Redesigning a nanobody against a Fido domain-containing protein

The target is a Fido domain-containing protein from the Patescibacteria group.

Target sequence: MTSAKKTFQPVTLSGVCLIYELLHKNGFVSFPLTGGGKQKVDALVANINGSYFGVTPYETAELRAVAYLYFLIKDHPFTDGNKRTASLVFEVVCEMNSLKPNYQDFTLDALAVFIEKTREPDHQDVIRKLAKELFLKHEPERF

Starting nanobody, numbered sequentially: EVQLVESGGGLVQAGGSLRLSCVASGIAVSKSFLAWYRQPPGNERDWVATIWDILILYADSVKGRFTVSRDNAKNTLYLQMNSLEPEDTATYYCWDLWIKIWGQGTLVTVSS

This is the structural model for those sequences.
């Protein structure tokens, strides 16, 4: 293979749904996945990954990873366990794309609660600010 | 104490096959959220595969060539690597996502 840049590796609809179902099987969430929940996950995964409409707001791996966390909480696809599922999906997406979120200022649990409670209507603005906080290098010359 | 110990690395020719093992202690692989990573010489660690129960995910670069599996009786995670290429040369690590621990690594060298 030539020196091509890495391509973002998404967690697919099937991957998100399976993570939720395994959380349910292992007693971490109380309710099974619903058809409506699956439809909401399908829509958010398609939107995040820039299907055929050139969705530019999530053009970096960092933005896409935060978008998974954000929309799995905000769109509330599951009856219960949306924060827990979103947090685990976020960590898996970061793992798959070699992203190292910086939790120096807040924990992932605290971030998930903040996302749930925020009333800011500009989702892209929130996602950009969170990605900046989670992945911004503090010492510019090191990177 | 939780430990992950990789083994099975070695020298193999391109097109060959190799199976890596990750023996766990202090945790059960059947209930763990585990991954294989690799670090090519002079490069950062790259994700290879993840397994949790029936959830199995592969990096695009290894899909169709690599397979993860477990032996619960031996508390061991495996990585079967087929159709090896020189670009697969790396130290391979086992990782537990929930506990955040690494194994020591096992070196795989693929010669052309």
């Amino acid at each position: 293979m030539t020196s091509a840049k890495k391509t973002f590796q998404p967690v697919t609809l099937s991957g998100v749904c399976l993570i939720y179902e395994l959380l349910h099987k292992n007693g971490f969430v109380s309710f099974p996945l619903t058809g409506g929940g699956k439809q909401k996950v399908d829509a958010l995964v398609a939107n995040i990954n820039g299907s055929y409409f050139g969705v530019t707001p999530y053009e970096t791996a960092e933005l896409r990873a935060v978008a998974y966390l954000y929309f799995l909480i905000k769109d509330h696809p599951f009856t219960d366990g949306n924060k827990r599922t979103a947090s685990l999906v976020f960590e898996v997406v970061c793992e798959m794309n070699s992203l190292k979120p910086n939790y120096q200022d807040f924990t992932l649990d605290a971030l998930a609660v903040f996302i749930e409670k925020t009333r800011e209507p500009d989702h892209q603005d929130v996602i950009r600010k969170l990605a900046k906080e989670l992945f911004l290098k503090h010492e510019p010359e090191r990177f | 104490e939780v430990q992950l110990v990789e083994s099975g690395g070695g020298l193999v020719q391109a097109g060959g096959s190799l199976r890596l093992s990750c023996v766990a202690s202090g945790i059960a692989v059947s209930k763990s959220f585990l991954a294989w990573y690799r670090q090519p010489p002079g490069n950062e660690r790259d994700w290879v595969a993840t397994i949790w129960d029936i959830l199995i995910l592969y990096a695009d670069s290894v899909k169709g060539r690599f397979t993860v599996s477990r032996d619960n009786a031996k508390n061991t995670l495996y990585l079967q690597m087929n159709s090896l290429e020189p670009e697969d040369t790396a130290t391979y690590y086992c990782w537990d996502l929930w506990i955040k621990i690494w194994g020591q690594g096992t070196l795989v060298t693929v010669s052309s």

Every structure and every change in binding described here is predicted, not measured.

The first step, K100Y, replaces the binder's CDR3 Lys100, which forms a salt bridge with target Glu91. How should this variant rank against the starting design? Far below it in predicted binding, with no reliable pose. Tyrosine has no positive charge to offer the glutamate, which probably explains the drop. The start remains the working design.

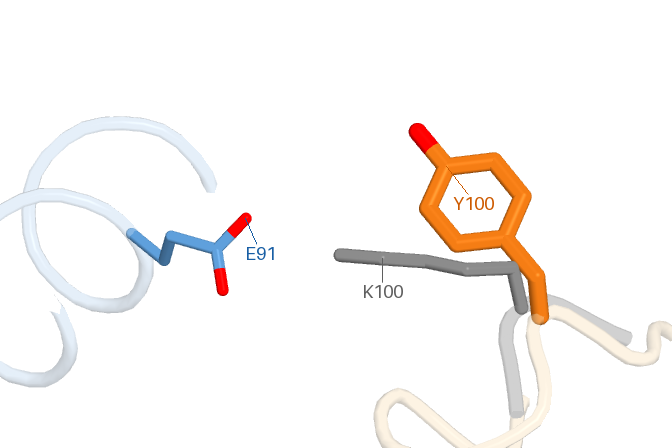
K100Y laid onto the earlier pose beside target Glu91, with the old side chain gray, the new one orange and target residues blue. These views use one predicted model apiece and draw its polar contacts as dashes; only those that persist from model to model count as bonds in the text.

In the binder, CDR1 Ala28 makes no steady contact, and CDR3 Leu97 only grazes target Leu88, Glu91 and Glu95. What happens to affinity with A28D/L97R? Predicted affinity rises, and both mutations are kept. Arg97 forms a salt bridge with Glu95, while Asp28 stays out of contact. Binder Trp47 takes over from Trp95 in hydrogen bonding to Glu95, and binder Phe33 leaves target Val92. A positive charge beside two glutamates plausibly helps, though neither mutation is tried alone.

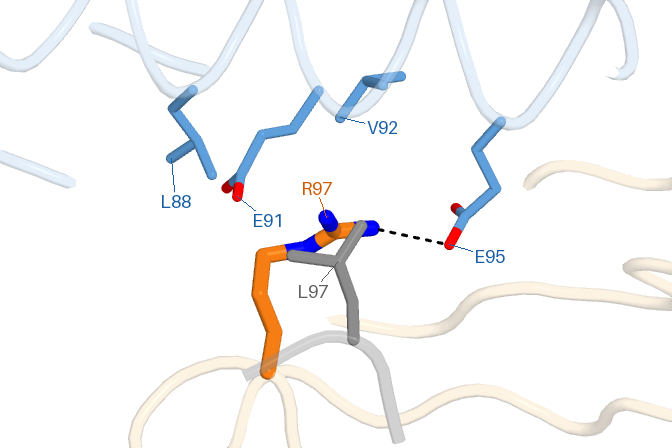
L97R with target Leu88, Glu91, Val92 and Glu95.

W52V/D53Q/K100R changes three contacting residues. In CDR2, Trp52 packs against target Ile19, Leu22, Leu23 and Leu88, and Asp53 touches Leu22 and pairs with Lys25; binder Lys100 pairs with Glu91. Is this variant stronger than the working design? No, it is predicted to be far weaker, and no convincing complex forms. Losing a large ring and a negative charge could both hurt, but the effects cannot be separated.

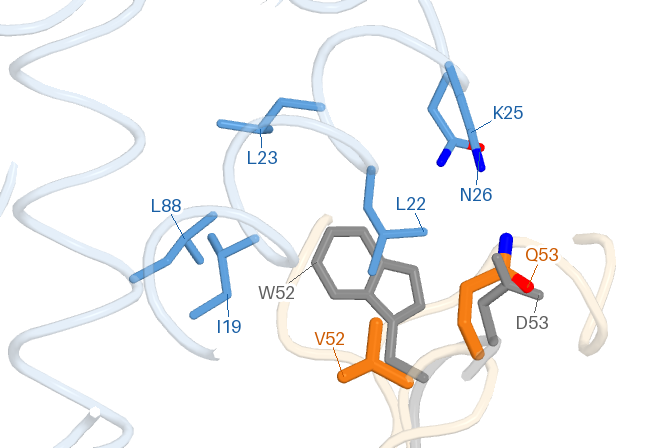
W52V and D53Q with target Ile19, Leu22, Leu23, Lys25 and Leu88.

Consider D53V alone, at the aspartate that meets target Leu22 and Lys25. Does it raise, lower or preserve binding? It sharply lowers predicted binding, leaving no dependable pose. Valine could suit the leucine but cannot pair with the lysine, suggesting that charge matters here.

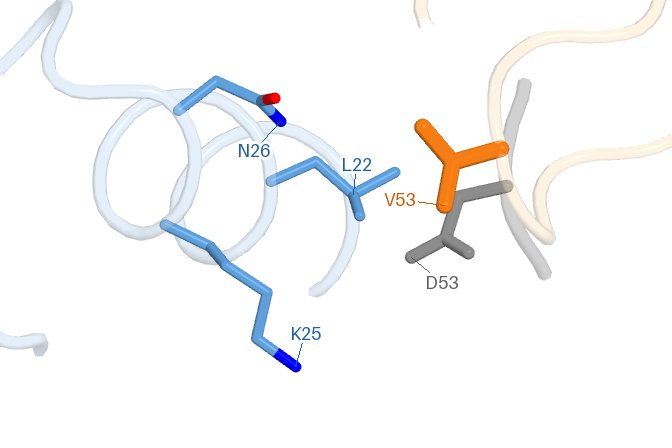
D53V with target Leu22, Lys25 and Asn26.

D53S/I54M/R97Q alters that same aspartate, the CDR2 isoleucine resting on target Leu18, and the arginine paired with Glu95. Does it reduce affinity? Yes, predicted affinity falls steeply, and the binder cannot be placed with confidence. Neutral serine and glutamine give up both salt bridges, a likely cause; the methionine's effect is unknown.

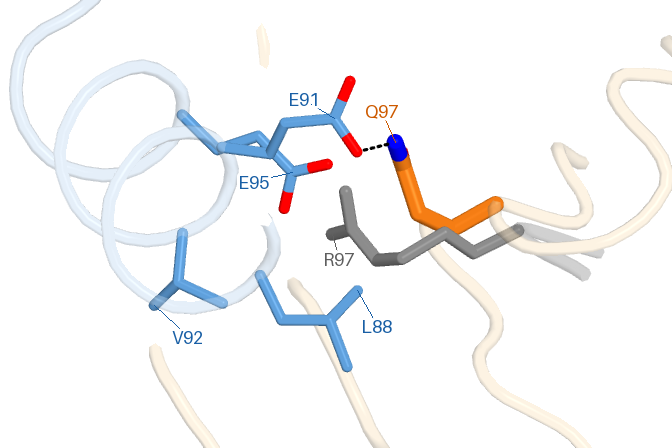
R97Q with target Leu88, Glu91, Val92 and Glu95.

I99T changes a CDR3 isoleucine with no lasting target contact. Where should this variant rank against the working design? Above it, by prediction, so Thr99 is carried forward. The threonine makes no steady contact either, though binder Phe33 returns to target Val92. The effect may be indirect, since the contacts do not really explain it.

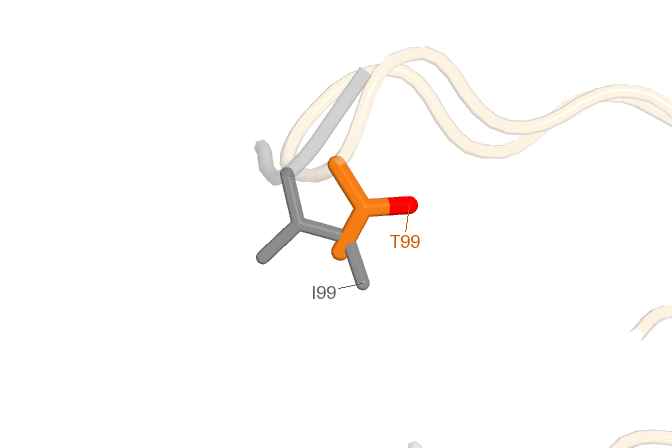
I99T, with no target residue near enough to be drawn.

Binder Asp53 still meets target Leu22 and Lys25, and CDR2 Tyr58 hydrogen bonds through its backbone to target Gln9. What happens to affinity with D53M/Y58F? Computed affinity drops a long way. Phe58 keeps the backbone bond, and Met53 lies against both Leu22 and Lys25, but the salt bridge is gone. Together with D53V, this suggests that nonpolar contact cannot replace the charge.

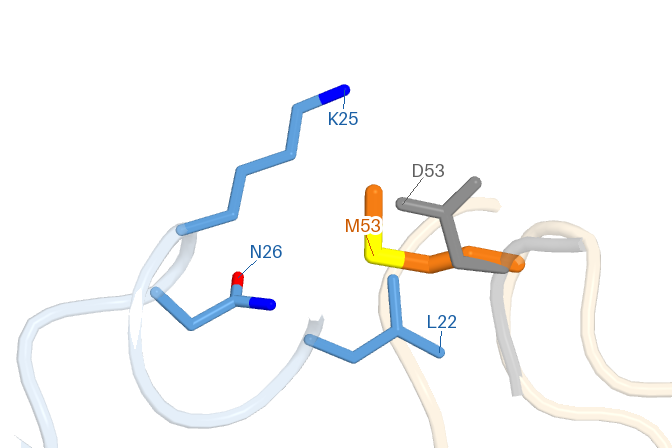
D53M with target Leu22, Lys25 and Asn26.

L55Y replaces a CDR2 leucine that sits against Leu18 and Ile19 on a target helix. Is the variant a stronger binder? No, it is expected to be much weaker, with no trustworthy pose. Tyrosine brings a ring and a polar hydroxyl to a nonpolar patch, and this step alone cannot say which is responsible.

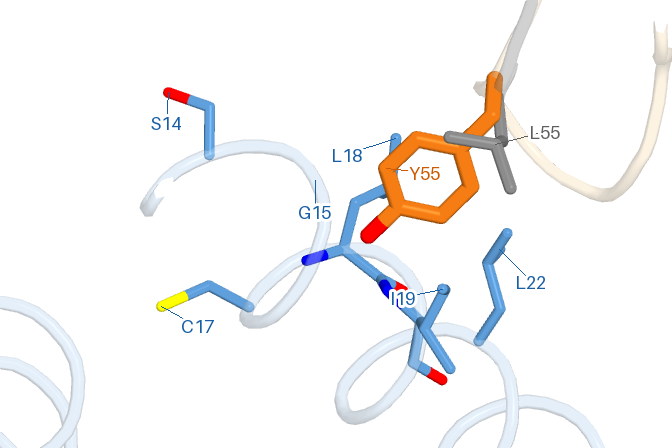
L55Y laid onto the earlier pose near target Gly15, Leu18, Ile19 and Leu22.

Consider A35Y/T50R, where CDR1 Ala35 just brushes target Glu95 and CDR2 Thr50 hydrogen bonds to it. Does binding rise, fall or hold? Predicted binding falls heavily. Tyr35 hydrogen bonds to Glu95 and lies against it, and Arg50 forms a salt bridge with it. Binder Asp46 and Trp98 gain contacts with target Lys100 and Phe28, but binder Tyr37 loses Glu95 and Phe33 loses Val92. Two bulky newcomers may crowd out existing partners, so an added salt bridge is no guarantee of improvement.

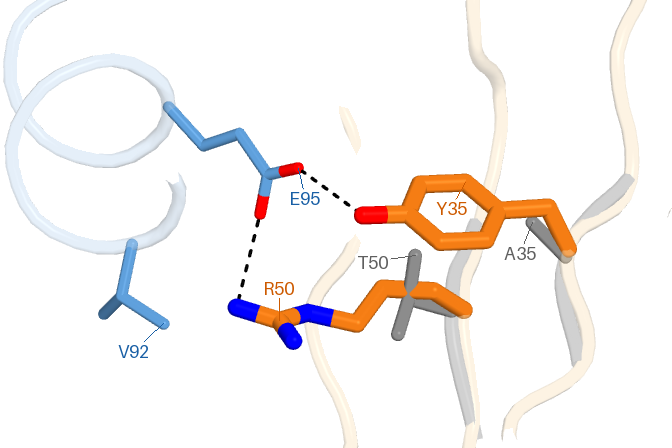
A35Y and T50R with target Val92 and Glu95, the old binder laid onto the new pose.

T50L/L55F/K100R changes the threonine bonded to target Glu95, the leucine on Leu18 and Ile19, and the lysine paired with Glu91. Does it reduce affinity? No, predicted affinity increases, and this becomes the working design. Leu50 settles against Val92, Phe55 covers Leu18 and Ile19, and Arg100 keeps the salt bridge. Binder Glu44 and Asp46 now reach the target's own Lys100, and binder Leu57 meets Met96, while Phe33 loses its contacts and Trp47 its hydrogen bond. Better nonpolar packing with the charge preserved may explain the gain. Because phenylalanine is accepted at position 55, the hydroxyl looks the likelier problem in L55Y.

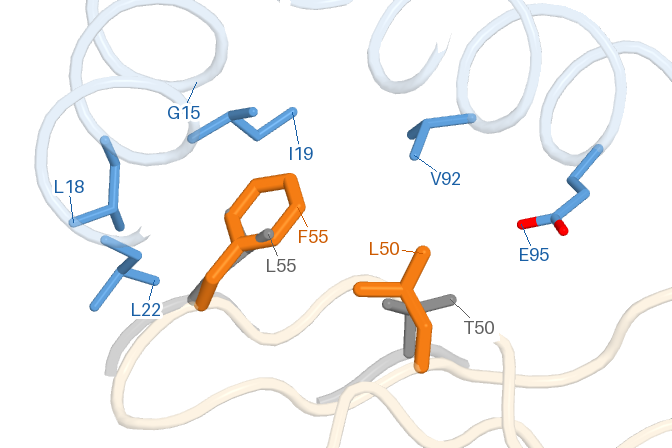
T50L and L55F with target Leu18, Ile19, Val92 and Glu95.

W52L/L57M replaces the tryptophan spanning target Ile19, Leu22, Leu23 and Leu88, along with the CDR2 leucine on Met96. How should it rank against the working design? Far below it in the predictions, which find no reliable pose. Leucine is probably too small to cover the tryptophan's patch, though Met57 may contribute too.

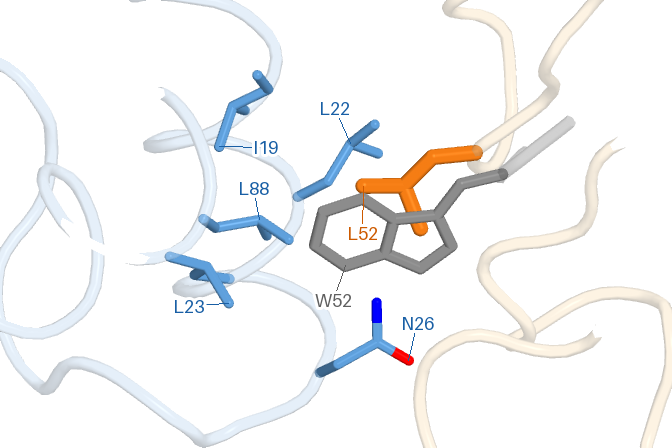
W52L with target Ile19, Leu22, Leu23 and Leu88.

F55L restores the original leucine where the phenylalanine touches target Leu18 and Ile19. What happens to affinity? Modelled affinity falls, so Phe55 stays. Leu55 reaches Leu18 but not Ile19, and binder Tyr37 no longer packs against Glu95. This single reversal supports a role for Phe55 in the earlier gain, probably through fuller coverage of the helix.

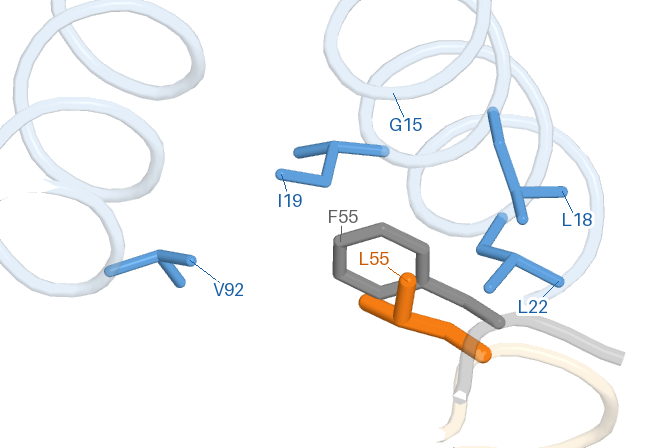
F55L with target Gly15, Leu18, Ile19 and Leu22.

Binder Leu50 rests on target Val92, Phe55 on Leu18 and Ile19, and Arg97 now pairs with both Glu91 and Glu95. Is L50F/F55I/R97N stronger than the working design? No, it is computed to be far weaker, without a credible complex. Asparagine gives up both salt bridges, and the other mutations reshape nonpolar contacts; any of the three could be responsible.

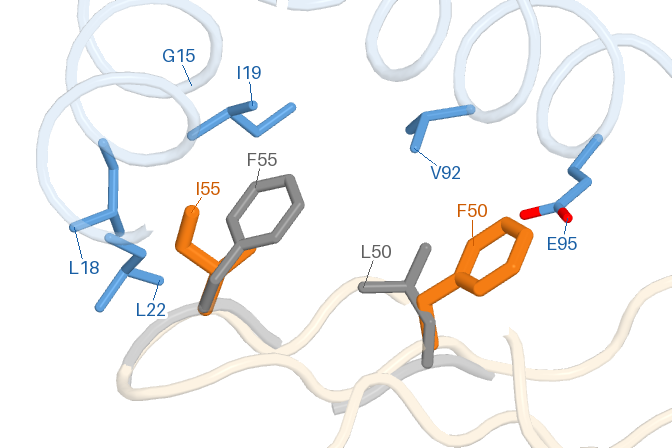
L50F and F55I laid onto the earlier pose near target Leu18, Ile19, Val92 and Glu95.

Consider L50V/W98D, which changes the leucine on target Val92 and the CDR3 tryptophan on Leu88. Does it raise, lower or preserve binding? It greatly lowers predicted binding, and the pose becomes uncertain. Valine may fall short of Val92, while aspartate exchanges a nonpolar ring for a negative charge near an acidic surface.

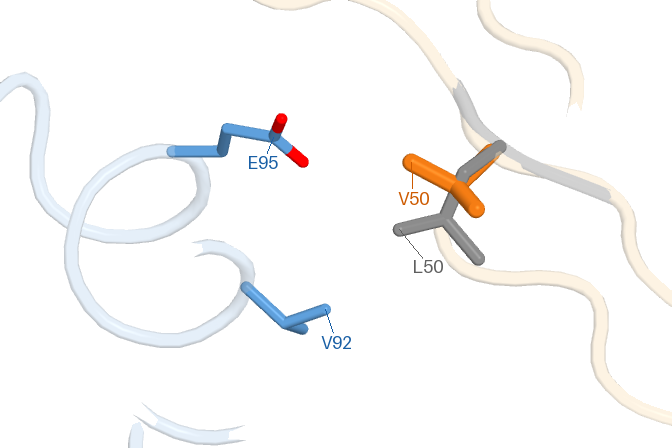
L50V laid onto the earlier pose near target Val92 and Glu95.

R97K keeps the positive charge at the position bridging target Glu91 and Glu95. Does it reduce affinity? Yes, predicted affinity decreases greatly. Lys97 pairs only with Glu91 and touches Leu88, as binder Phe33 now does. Binder Trp98 leaves Leu88, and salt bridges vanish between binder Arg100 and Glu91 and between binder Asp46 and target Lys100. Arginine's broad guanidinium group seems able to span two carboxylates where lysine's single amine does not.

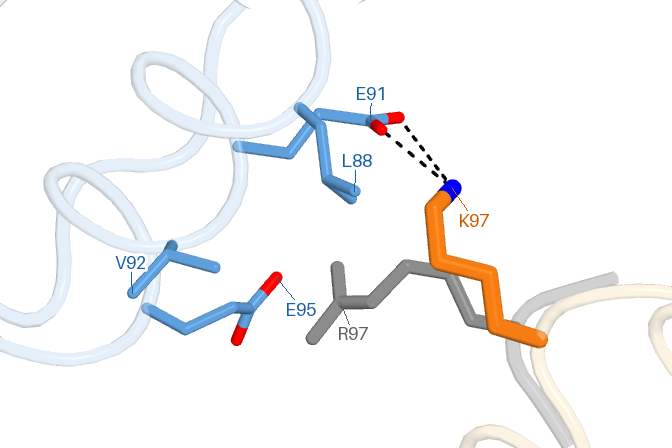
R97K with target Leu88, Glu91, Val92 and Glu95.

W52F puts a smaller aromatic in place of the tryptophan on target Ile19, Leu22, Leu23 and Leu88. Where should it rank against the working design? Far lower in predicted binding, with no dependable pose. As with valine and leucine, the likely shortfall is size: the patch appears to need tryptophan's full double ring.

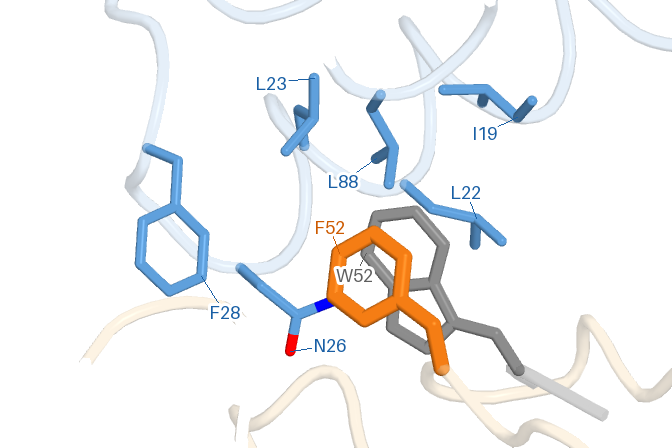
W52F with target Ile19, Leu22, Leu23 and Leu88.

Binder Trp98 lies against target Leu88, and Arg100 pairs with Glu91. What happens to affinity with W98S/R100F? Predicted affinity falls sharply, and no convincing arrangement emerges. Serine offers little packing surface, and phenylalanine, like the earlier tyrosine, has no charge for Glu91. Either loss could matter.

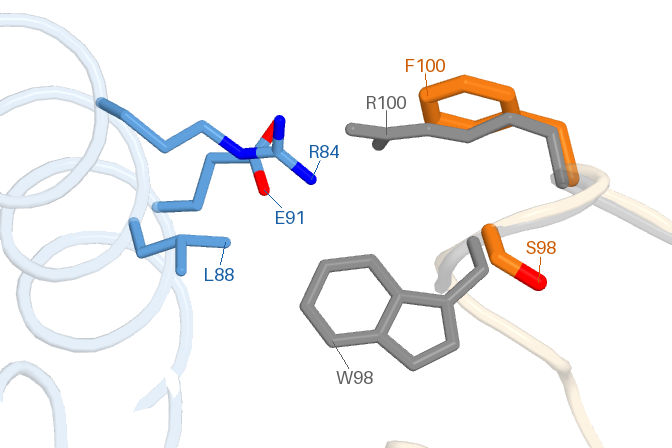
W98S and R100F laid onto the earlier pose near target Arg84, Leu88 and Glu91.

I54D/L57I/R97N changes the binder residues touching target Leu18, Met96 and the Glu91 and Glu95 pair, respectively. Is this variant stronger? No, it is predicted to be much weaker and cannot be positioned reliably. A charge beside Leu18 and the loss of arginine's salt bridges are both plausible causes, while Ile57 cannot be judged separately.

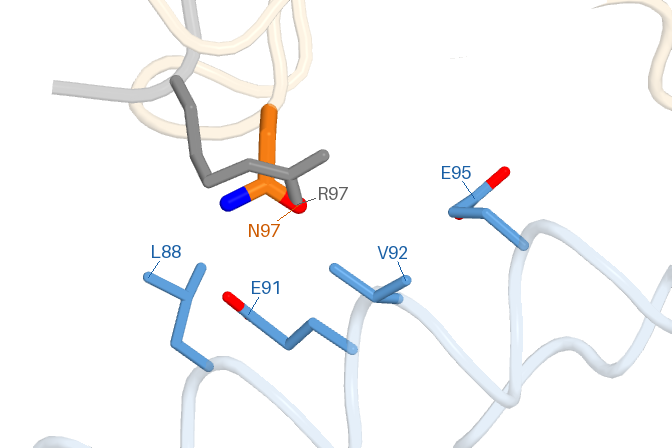
R97N with target Leu88, Glu91, Val92 and Glu95.

The best design overall carries A28D/T50L/L55F/L97R/I99T/K100R. It is predicted to bind far better than the start, with a confidently modelled interface.

Final sequence: EVQLVESGGGLVQAGGSLRLSCVASGIDVSKSFLAWYRQPPGNERDWVALIWDIFILYADSVKGRFTVSRDNAKNTLYLQMNSLEPEDTATYYCWDRWTRIWGQGTLVTVSS

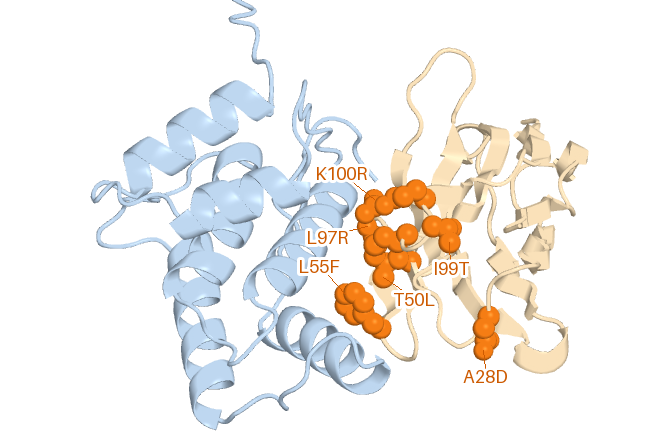
The final complex, with the target pale blue, the binder pale orange and the side chains that differ from the start as orange spheres.

The predictions favor a binder that covers this target's nonpolar helical surface and pairs with the charges around it. CDR2 supplies most of the cover: tryptophan at 52 across target Ile19, Leu22, Leu23 and Leu88, and phenylalanine at 55 on Leu18 and Ile19. Binder Leu50, Ile54, Leu57 and CDR3 Trp98 add nonpolar contacts, though none is tested alone.

For the charges, the predictions favor aspartate at 53 opposite target Lys25, arginine specifically at 97 between Glu91 and Glu95, and arginine or lysine at 100 facing Glu91. The binder's framework completes the interface, with Tyr37 and Trp47 at target Glu95, residues 44 to 46 at target Lys100, and Asp60 at target Gln9. Threonine is preferred to isoleucine at 99, for reasons that remain unclear. The changes to avoid are shrinking Trp52, neutralizing positions 53, 97 or 100, placing tyrosine at 55, and adding bulk at 35 and 50 together.